Designing a minibinder against a DUF4926 protein from Cyanobacteriota

The target is a DUF4926 domain-containing protein from Cyanobacteriota, and the sequence used here may be just one domain of it. The binder is a minibinder of 68 residues. All structures here are computed models, and every change in binding is a prediction, not a measurement.

Target sequence: MTQVSLFQWVELKHDVPNTPVKAGYQGVVLDYLNPTKTQKEPGYILEVFQDGETLDVVSVPISWVKPLSQIWGSTESASKQTA

Starting binder sequence: MSEKEMKESIVAALVRLLRDNYGVNADGLTEEPEFPPDEGNPVGNPEFMREQMLRIVARLRQEIAALQ

Co-folded model of the target and the binder:
């Protein structure tokens, strides 16, 4: 269950520990995560970009992102990935 | 850009990360691997991420094949 669609662009609200991903970086949702014993909030798997190139893939709770615009293929967010 | 092209771009990026950062070859992977239930915090967990990237690569390749 999620508020954001697969492949929708999102922006990180927090730095992701143990990764180069920082608050303000943008990515797309690749998958949904169910709650676990230690993380009761559902989550997203994100492909995160820096300068139009893939920086890393991370997992974060859903509260750690905000949706951008509305959809995948946004010209701003897709400058490198979708030509 | 088509849905197929977008998914192919994602697969290419994940395969590269798996190879470069995890030493894993996911070329041609189309069958979603089975992993034990995750344990601990998924945030900042490289083993968890390796497992999820492999699942996602396989799933996206299946979806790409279905798009024709």
């Amino acid at each position: 269950m999620t508020q954001v669609s697969l492949f929708q662009w999102v922006e990180l609200k927090h730095d992701v520990p143990n990764t180069p991903v920082k608050a303000g970086y943008q990515g797309v949702v690749l998958d949904y995560l169910n709650p676990t014993k230690t993380q009761k909030e559902p989550g997203y798997i994100l492909e995160v970009f820096q300068d139009g190139e893939t920086l890393d893939v991370v997992s974060v709770p859903i509260s750690w992102v905000k949706p951008l615009s509305q959809i995948w293929g946004s010209t701003e967010s897709a400058s490198k990935q979708t030509a | 850009m088509s849905e197929k092209e977008m998914k192919e771009s994602i697969v290419a990026a994940l395969v590269r990360l798996l190879r470069d950062n995890y030493g894993v070859n996911a070329d041609g992977l189309t069958e979603e691997p089975e992993f034990p239930p995750d344990e601990g915090n998924p945030v900042g967990n490289p083993e968890f991420m390796r497992e999820q990237m492999l699942r996602i690569v396989a799933r996206l390749r299946q979806e790409i094949a279905a798009l024709q």

The site on the target is mostly a face of strands. Its greasy middle includes F7, L30, L33, I45, V57 and V58, with charged D31, E47 and D56 among them. Loops border it, one around P17 and N18, another running from N34 to P42, and W72 lies further out. The binder brings two helices joined by a loop. In the starting model, helix 1 lies over F7, L30, T54 and V57, helix 2 covers L33, I45 and V57 to S59, and the loop between them meets P17, T38, Q39, S59, P61 and W64. Each variant below changes the best design so far.

1. What is the expected effect of E3K + L14A + M53A on binding? All three are helix residues of the binder: E3 rests against target W72, L14 against L30 and V57, and M53 against V57. Result: binding is expected to diminish greatly, so the starting design stays. The model no longer places this binder confidently, so its new contacts can't be read. Two of the substitutions trim greasy side chains over the strands, which may contribute, but the three are not separated.

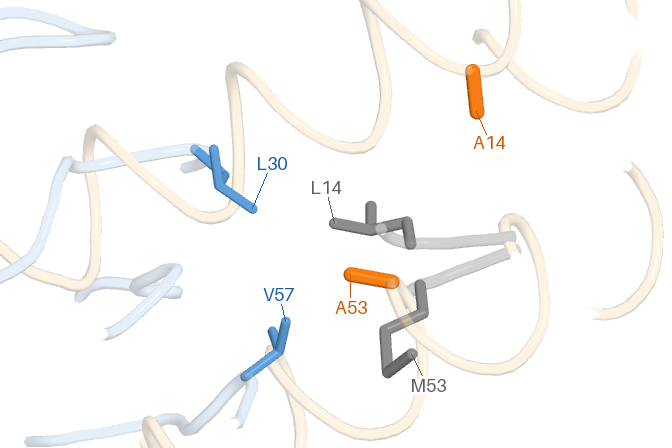
Close-up of L14A and M53A, laid onto the earlier design's pose, with the old side chains gray, the new ones orange and target residues L30 and V57 blue. Throughout, dashed lines are the polar contacts of just the one model drawn; the text goes by what most predictions agree on, which may be fewer bonds.

2. What do K7Q + P42N + I56A do to affinity for the target? On the binder, K7 in helix 1 lies on target F7, loop residue P42 touches Q39 while its backbone hydrogen-bonds to S59, and I56 in helix 2 packs against D31 and I45. Result: they are predicted to reduce it, and the best design so far is unchanged. Q7 only grazes F7, N42 keeps just the backbone bond, and A56 has no lasting contact. Lost side-chain contact is a likely cause, though the variant can't say at which position.

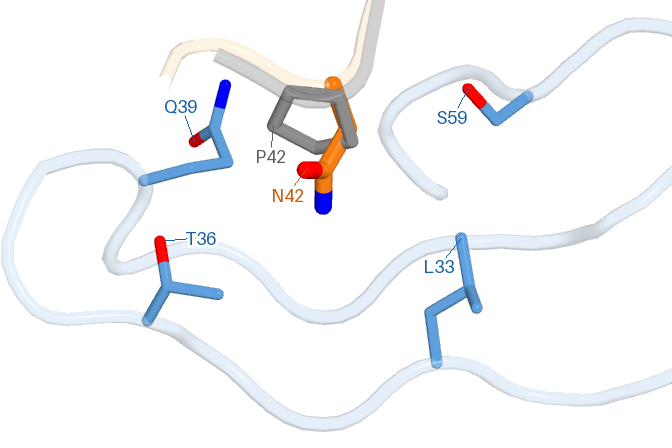
Close-up of P42N with target residues L33, T36, Q39 and S59.

3. Gain, loss or no change from V43I? V43 sits in the binder's loop, against target P17, P61 and W64. Result: no change is predicted, and V43 stays. I43 meets the same three residues, so the extra carbon seems to fit without adding a useful contact.

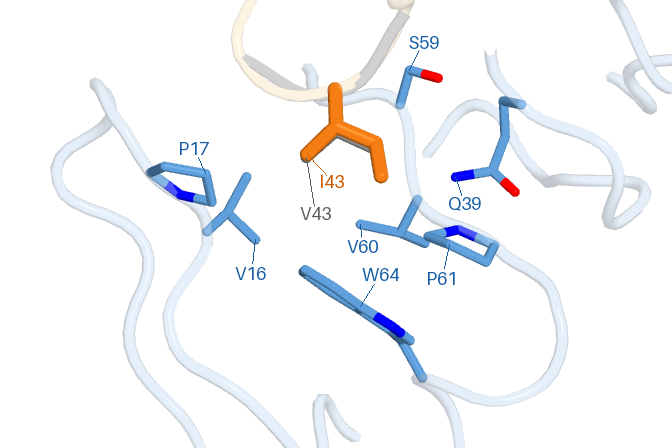
Close-up of V43I with target residues V16, P17, Q39, S59, V60, P61 and W64.

4. After P42W + M49E, does the binder attach to the target better than before? P42 touches Q39 and bonds to S59 through its backbone, while M49, in helix 2, packs on I45, V57, V58 and S59. Result: about as before, by prediction, so neither substitution is kept. W42 spreads over L33, Q39, S59, V60 and P61, among others, and its side chain hydrogen-bonds to the backbone of N34. E49 gives up I45 and V57 but hydrogen-bonds to S59. Gains at one position may offset losses at the other, but the pair doesn't settle that.

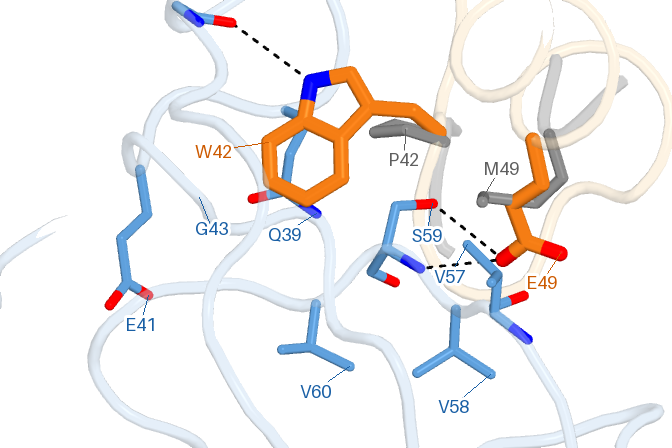
Close-up of P42W and M49E with target residues N34, Q39, E41, G43, V57, V58, S59 and V60.

5. How do A13L + V43A affect how well the binder recognises the target? A13 in helix 1 touches T54, and V43 in the loop touches P17, P61 and W64. Result: recognition is predicted to suffer, and both substitutions are dropped. L13 adds contact with E47, but L14 loses L30 and L17 loses D56 and V57. A43 reaches only P17. The smaller side chain at 43 and the larger one at 13 are both plausible culprits.

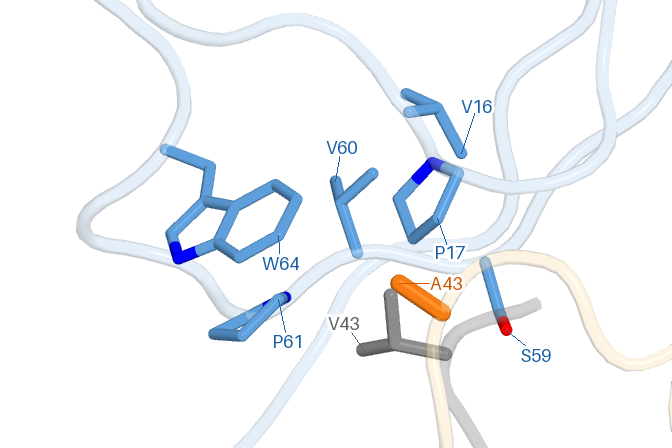
Close-up of V43A with target residues V16, P17, S59, V60, P61 and W64.

6. Compare the G40N + P42T variant with the best design so far: which binds the target more tightly? G40's backbone hydrogen-bonds to T38, and P42 has its contacts with Q39 and S59. Result: neither; the two look equivalent in the predictions, and the best design so far stands. N40 and T42 hardly touch the target, and G44 loses its backbone bond to N18. E39 picks up a backbone bond to T38, which may partly compensate.

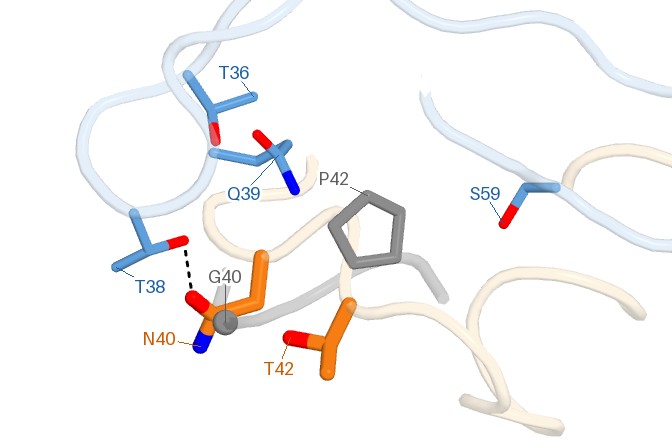
Close-up of P42T and G40N with target residues T36, T38, Q39 and S59.

7. What effect on binding is expected from Q52E? Q52 is a helix 2 residue that packs on target I45. Result: no effect is expected, and Q52 stays. E52 still packs on I45, though its negative charge now lies near that of D31. Any repulsion appears too small to matter here.

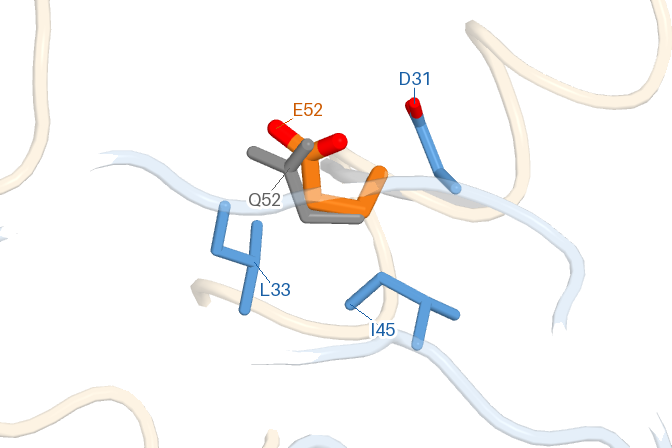
Close-up of Q52E with target residues D31, L33 and I45.

8. What do A13H + L14A do to affinity? These neighbours in helix 1 touch different parts of the target: A13 meets T54, and L14 meets L30 and V57. Result: the pair is predicted to reduce it, and neither is carried forward. H13 gains hydrogen bonds to E47 and T54 and contact with F49, while A14 touches nothing steadily. The new polar contacts evidently don't rescue the pair. Losing leucine's greasy bulk may be the reason, but H13 could also contribute.

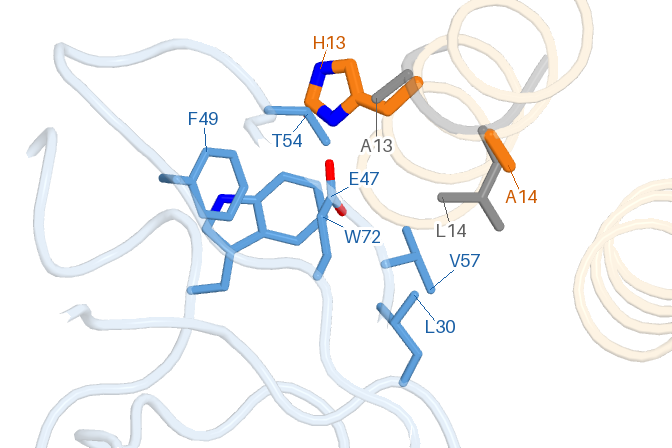
Close-up of A13H and L14A with target residues L30, E47, F49, T54, V57 and W72.

9. Gain, loss or no change from P42V + F48L + Q52A? P42 meets Q39 and S59, F48 in helix 2 packs on L33 and S59, and Q52 packs on I45. Result: no change is predicted, and the best design so far keeps its place. V42 adds contact with V60 and P61, L48 keeps L33 but loses S59, and A52 still touches I45. All three new residues are nonpolar, which may be why the surface tolerates them together.

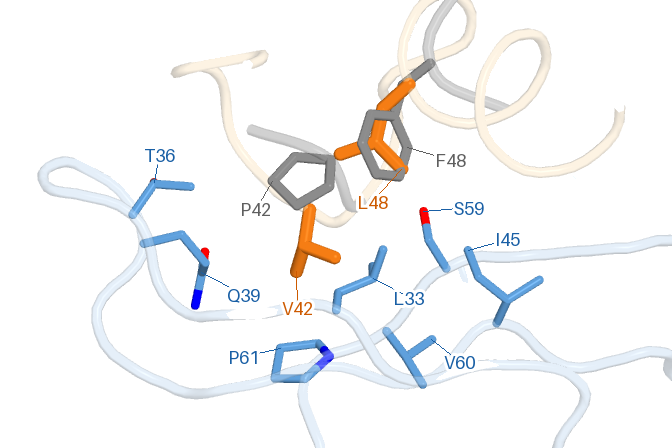
Close-up of P42V and F48L with target residues L33, T36, Q39, I45, S59, V60 and P61.

10. With S9H, does the binder attach to the target better than before? S9, in helix 1, just grazes target Q81. Result: no, about as before in the predictions, and S9 stays. H9 grazes W72 instead, so one marginal contact replaces another.

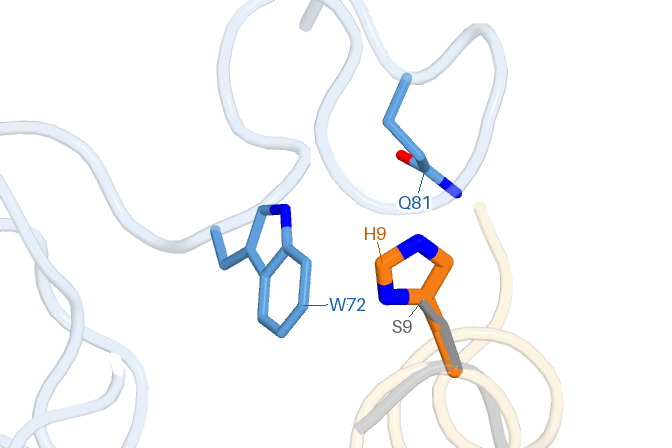
Close-up of S9H with target residues W72 and Q81.

11. How does P42Y change the way the binder recognises the target? P42 of the binder touches Q39 and makes a backbone hydrogen bond to S59. Result: recognition is predicted to improve, and Y42 joins the best design so far. Y42 packs on L33, Q39, G43, S59, V60 and P61, and its side chain hydrogen-bonds to the backbone of target residues E41, P42 and G43. A broad aromatic ring that also carries a polar hydroxyl probably suits this mixed surface.

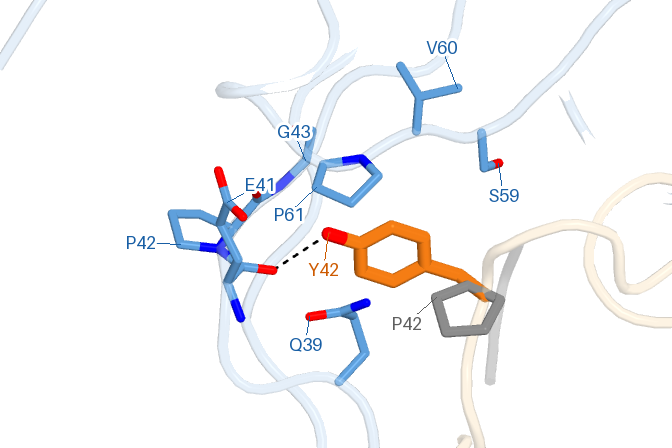
Close-up of P42Y with target residues Q39, E41, P42, G43, S59, V60 and P61.

12. Compare the N41D variant with the best design so far: which binds more tightly? N41, next to the new Y42 in the loop, packs on Q39 and bonds to T38 through its backbone. Result: neither, as far as the predictions show, so N41 remains. D41 keeps both contacts and adds a hydrogen bond to Q39. The contacts don't explain why that extra bond brings no gain.

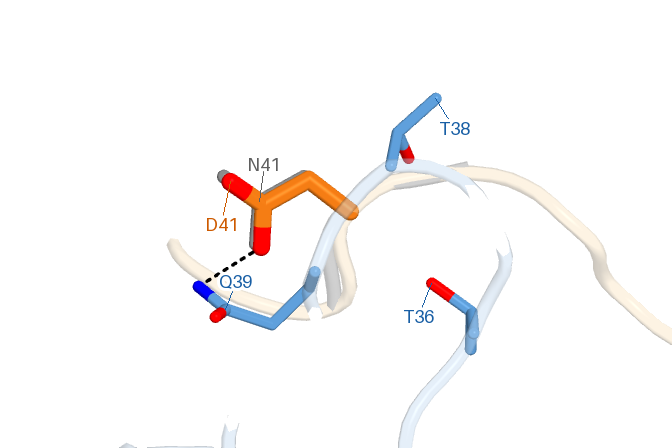
Close-up of N41D with target residues T36, T38 and Q39.

13. What is the expected effect of M49I on binding? M49 in helix 2 lies over I45, V57 and V58. Result: no effect is expected, and M49 stays for now. I49 gives up I45 and gains S59 while holding V57 and V58. One greasy side chain replaces another, which fits the level outcome.

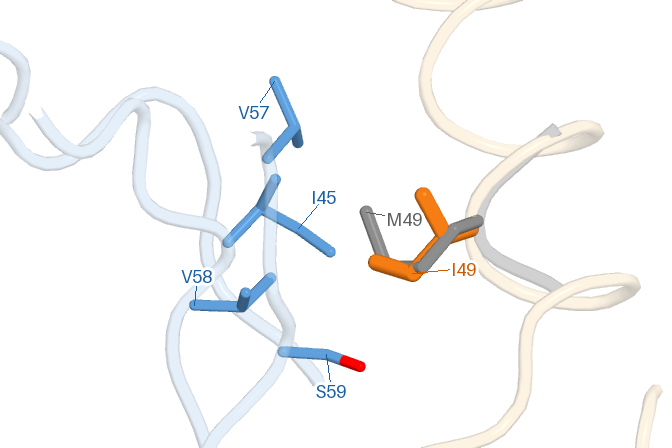
Close-up of M49I with target residues I45, V57, V58 and S59.

14. What do D38F + E39D + M49I do to affinity? D38 barely meets T36, E39 forms a salt bridge with K37, and M49 covers I45, V57 and V58. Result: they are predicted to raise it, and all three join the best design so far. F38 still barely meets T36, D39 packs on K37 and hydrogen-bonds to its backbone, and I49 covers V57, V58 and S59. M49I alone made no difference, so the gain depends on D38F, E39D or the combination. The contacts don't show which.

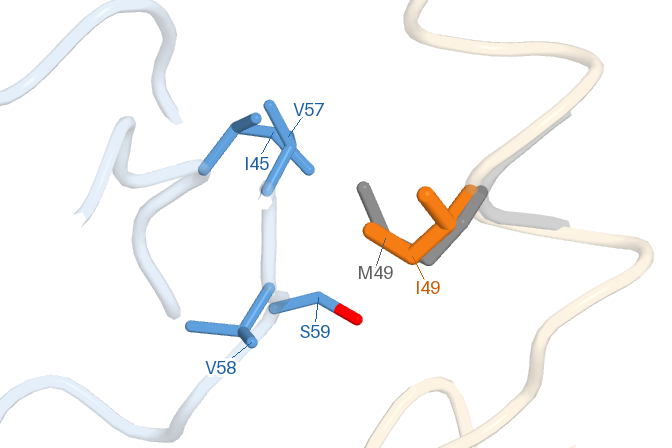
Close-up of M49I with target residues I45, V57, V58 and S59.

15. Gain, loss or no change from M1Y + Y42D + I56W? M1 touches W72, Y42 has its broad set of contacts from L33 to P61, and I56 packs on L30 and I45. Result: a large loss is predicted, and all three are dropped. The model has no confident placement for this binder, so the new contacts are unknown. Putting a small charged residue where the tyrosine ring lay may hurt, but the other two changes could be as much to blame.

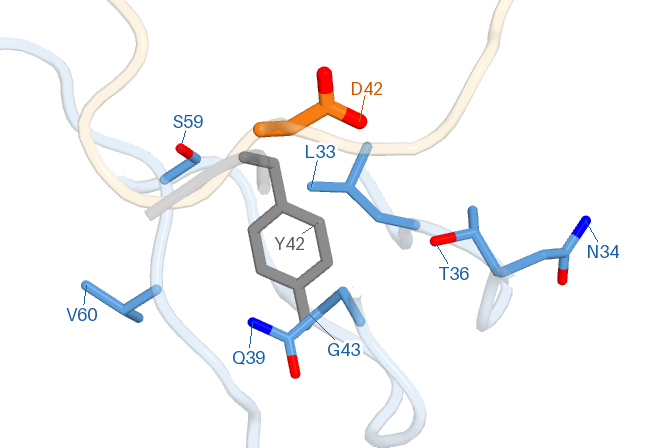
Close-up of Y42D with target residues L33, N34, T36, Q39, G43, S59 and V60.

16. Does the binder attach better after I56L? I56, in helix 2, packs on L30 and I45. Result: about as before, the predictions say, and I56 stays for now. L56 keeps L30 and trades I45 for D31, while L14 loses its contact with L30. The two side chains are equally greasy and similar in size, in keeping with the small effect.

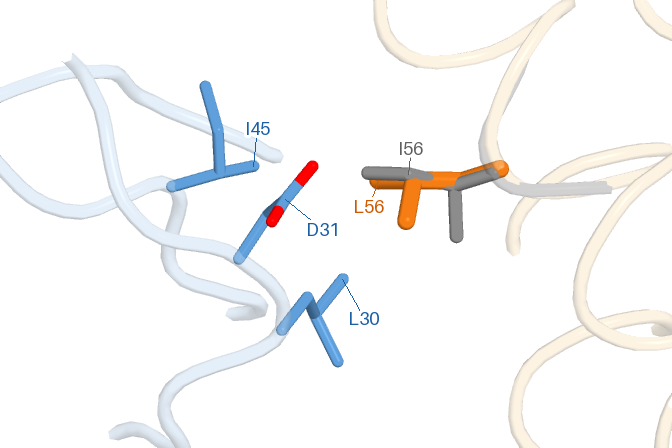
Close-up of I56L with target residues L30, D31 and I45.

17. How do F48M + I49Q + R55K affect recognition of the target? F48 packs on L33 and S59, I49 on V57, V58 and S59, and R55 only brushes D31. Result: recognition is predicted to stay essentially the same, and none is kept. M48 holds L33, Q49 loses V57 but hydrogen-bonds to S59, and K55 touches nothing steadily. The polar bonds of Q49 may make up for lost greasy contact.

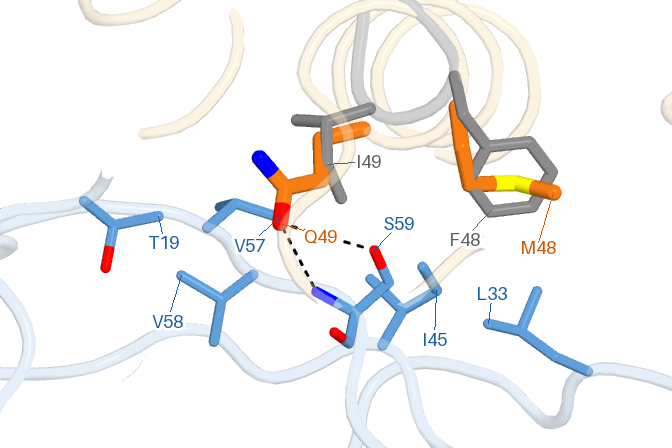
Close-up of I49Q and F48M with target residues T19, L33, I45, V57, V58 and S59.

18. Compare the S9R + I56L variant with the best design so far: which binds the target more tightly? S9 barely reaches W72, and I56 packs on L30 and I45. Result: the variant does, by prediction, and both substitutions are carried forward. R9 forms a salt bridge with E47 and packs on F49, and L56 touches L30, D31 and I45. L14 loses its contacts with L30 and V57. Since I56L alone changed nothing, the gain probably rests on R9, whose positive charge suits E47, or on the two together.

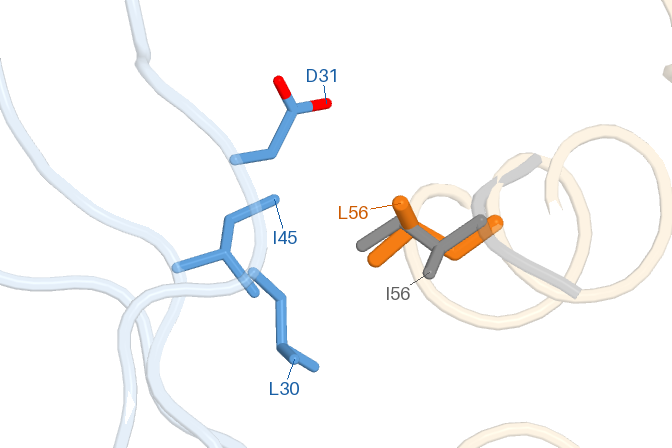
Close-up of I56L with target residues L30, D31 and I45.

This last variant is the best design overall, predicted to bind far better than the start. It carries S9R, D38F, E39D, P42Y, M49I and I56L.

Final binder sequence: MSEKEMKERIVAALVRLLRDNYGVNADGLTEEPEFPPFDGNYVGNPEFIREQMLRLVARLRQEIAALQ

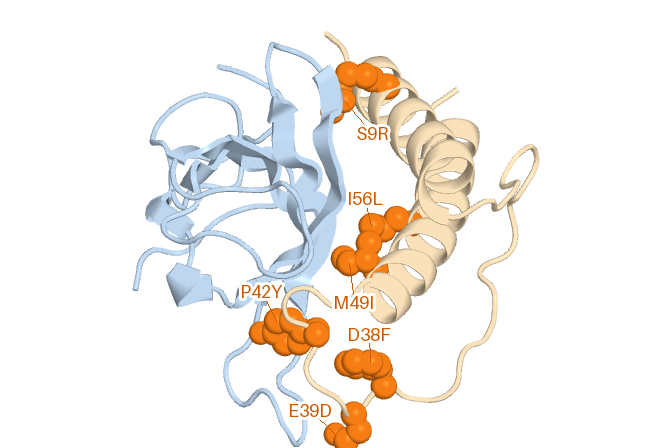
The whole final complex, with the target pale blue, the binder pale orange and the side chains that differ from the start shown as orange spheres.

What does this target want from a binder? The predictions favor a large aromatic side chain with a polar group at loop position 42, where tyrosine covers L33, S59, V60 and P61 and bonds to the backbone from E41 to G43. Size alone may not be enough, since tryptophan, tried together with M49E, gave no gain. Beside it, position 43 favors valine or isoleucine against P17, P61 and W64; alanine appeared only in a losing pair.

On helix 1, the predictions favor a positive charge at position 9, facing E47, where histidine gave nothing. Leucine at 14 looks worth keeping: both variants with alanine there lost, though always alongside other changes. On helix 2, position 56 favors leucine or isoleucine over L30 and I45, while alanine and tryptophan appeared only in losing groups. Position 49 is forgiving, accepting methionine or isoleucine, and even glutamine or glutamate in combination.

Phenylalanine at 38 with aspartate at 39 is favored as a pair, for reasons the contacts leave open. What to avoid, on these predictions, is trimming several greasy contacts at once, or assuming that an added hydrogen bond will improve binding by itself.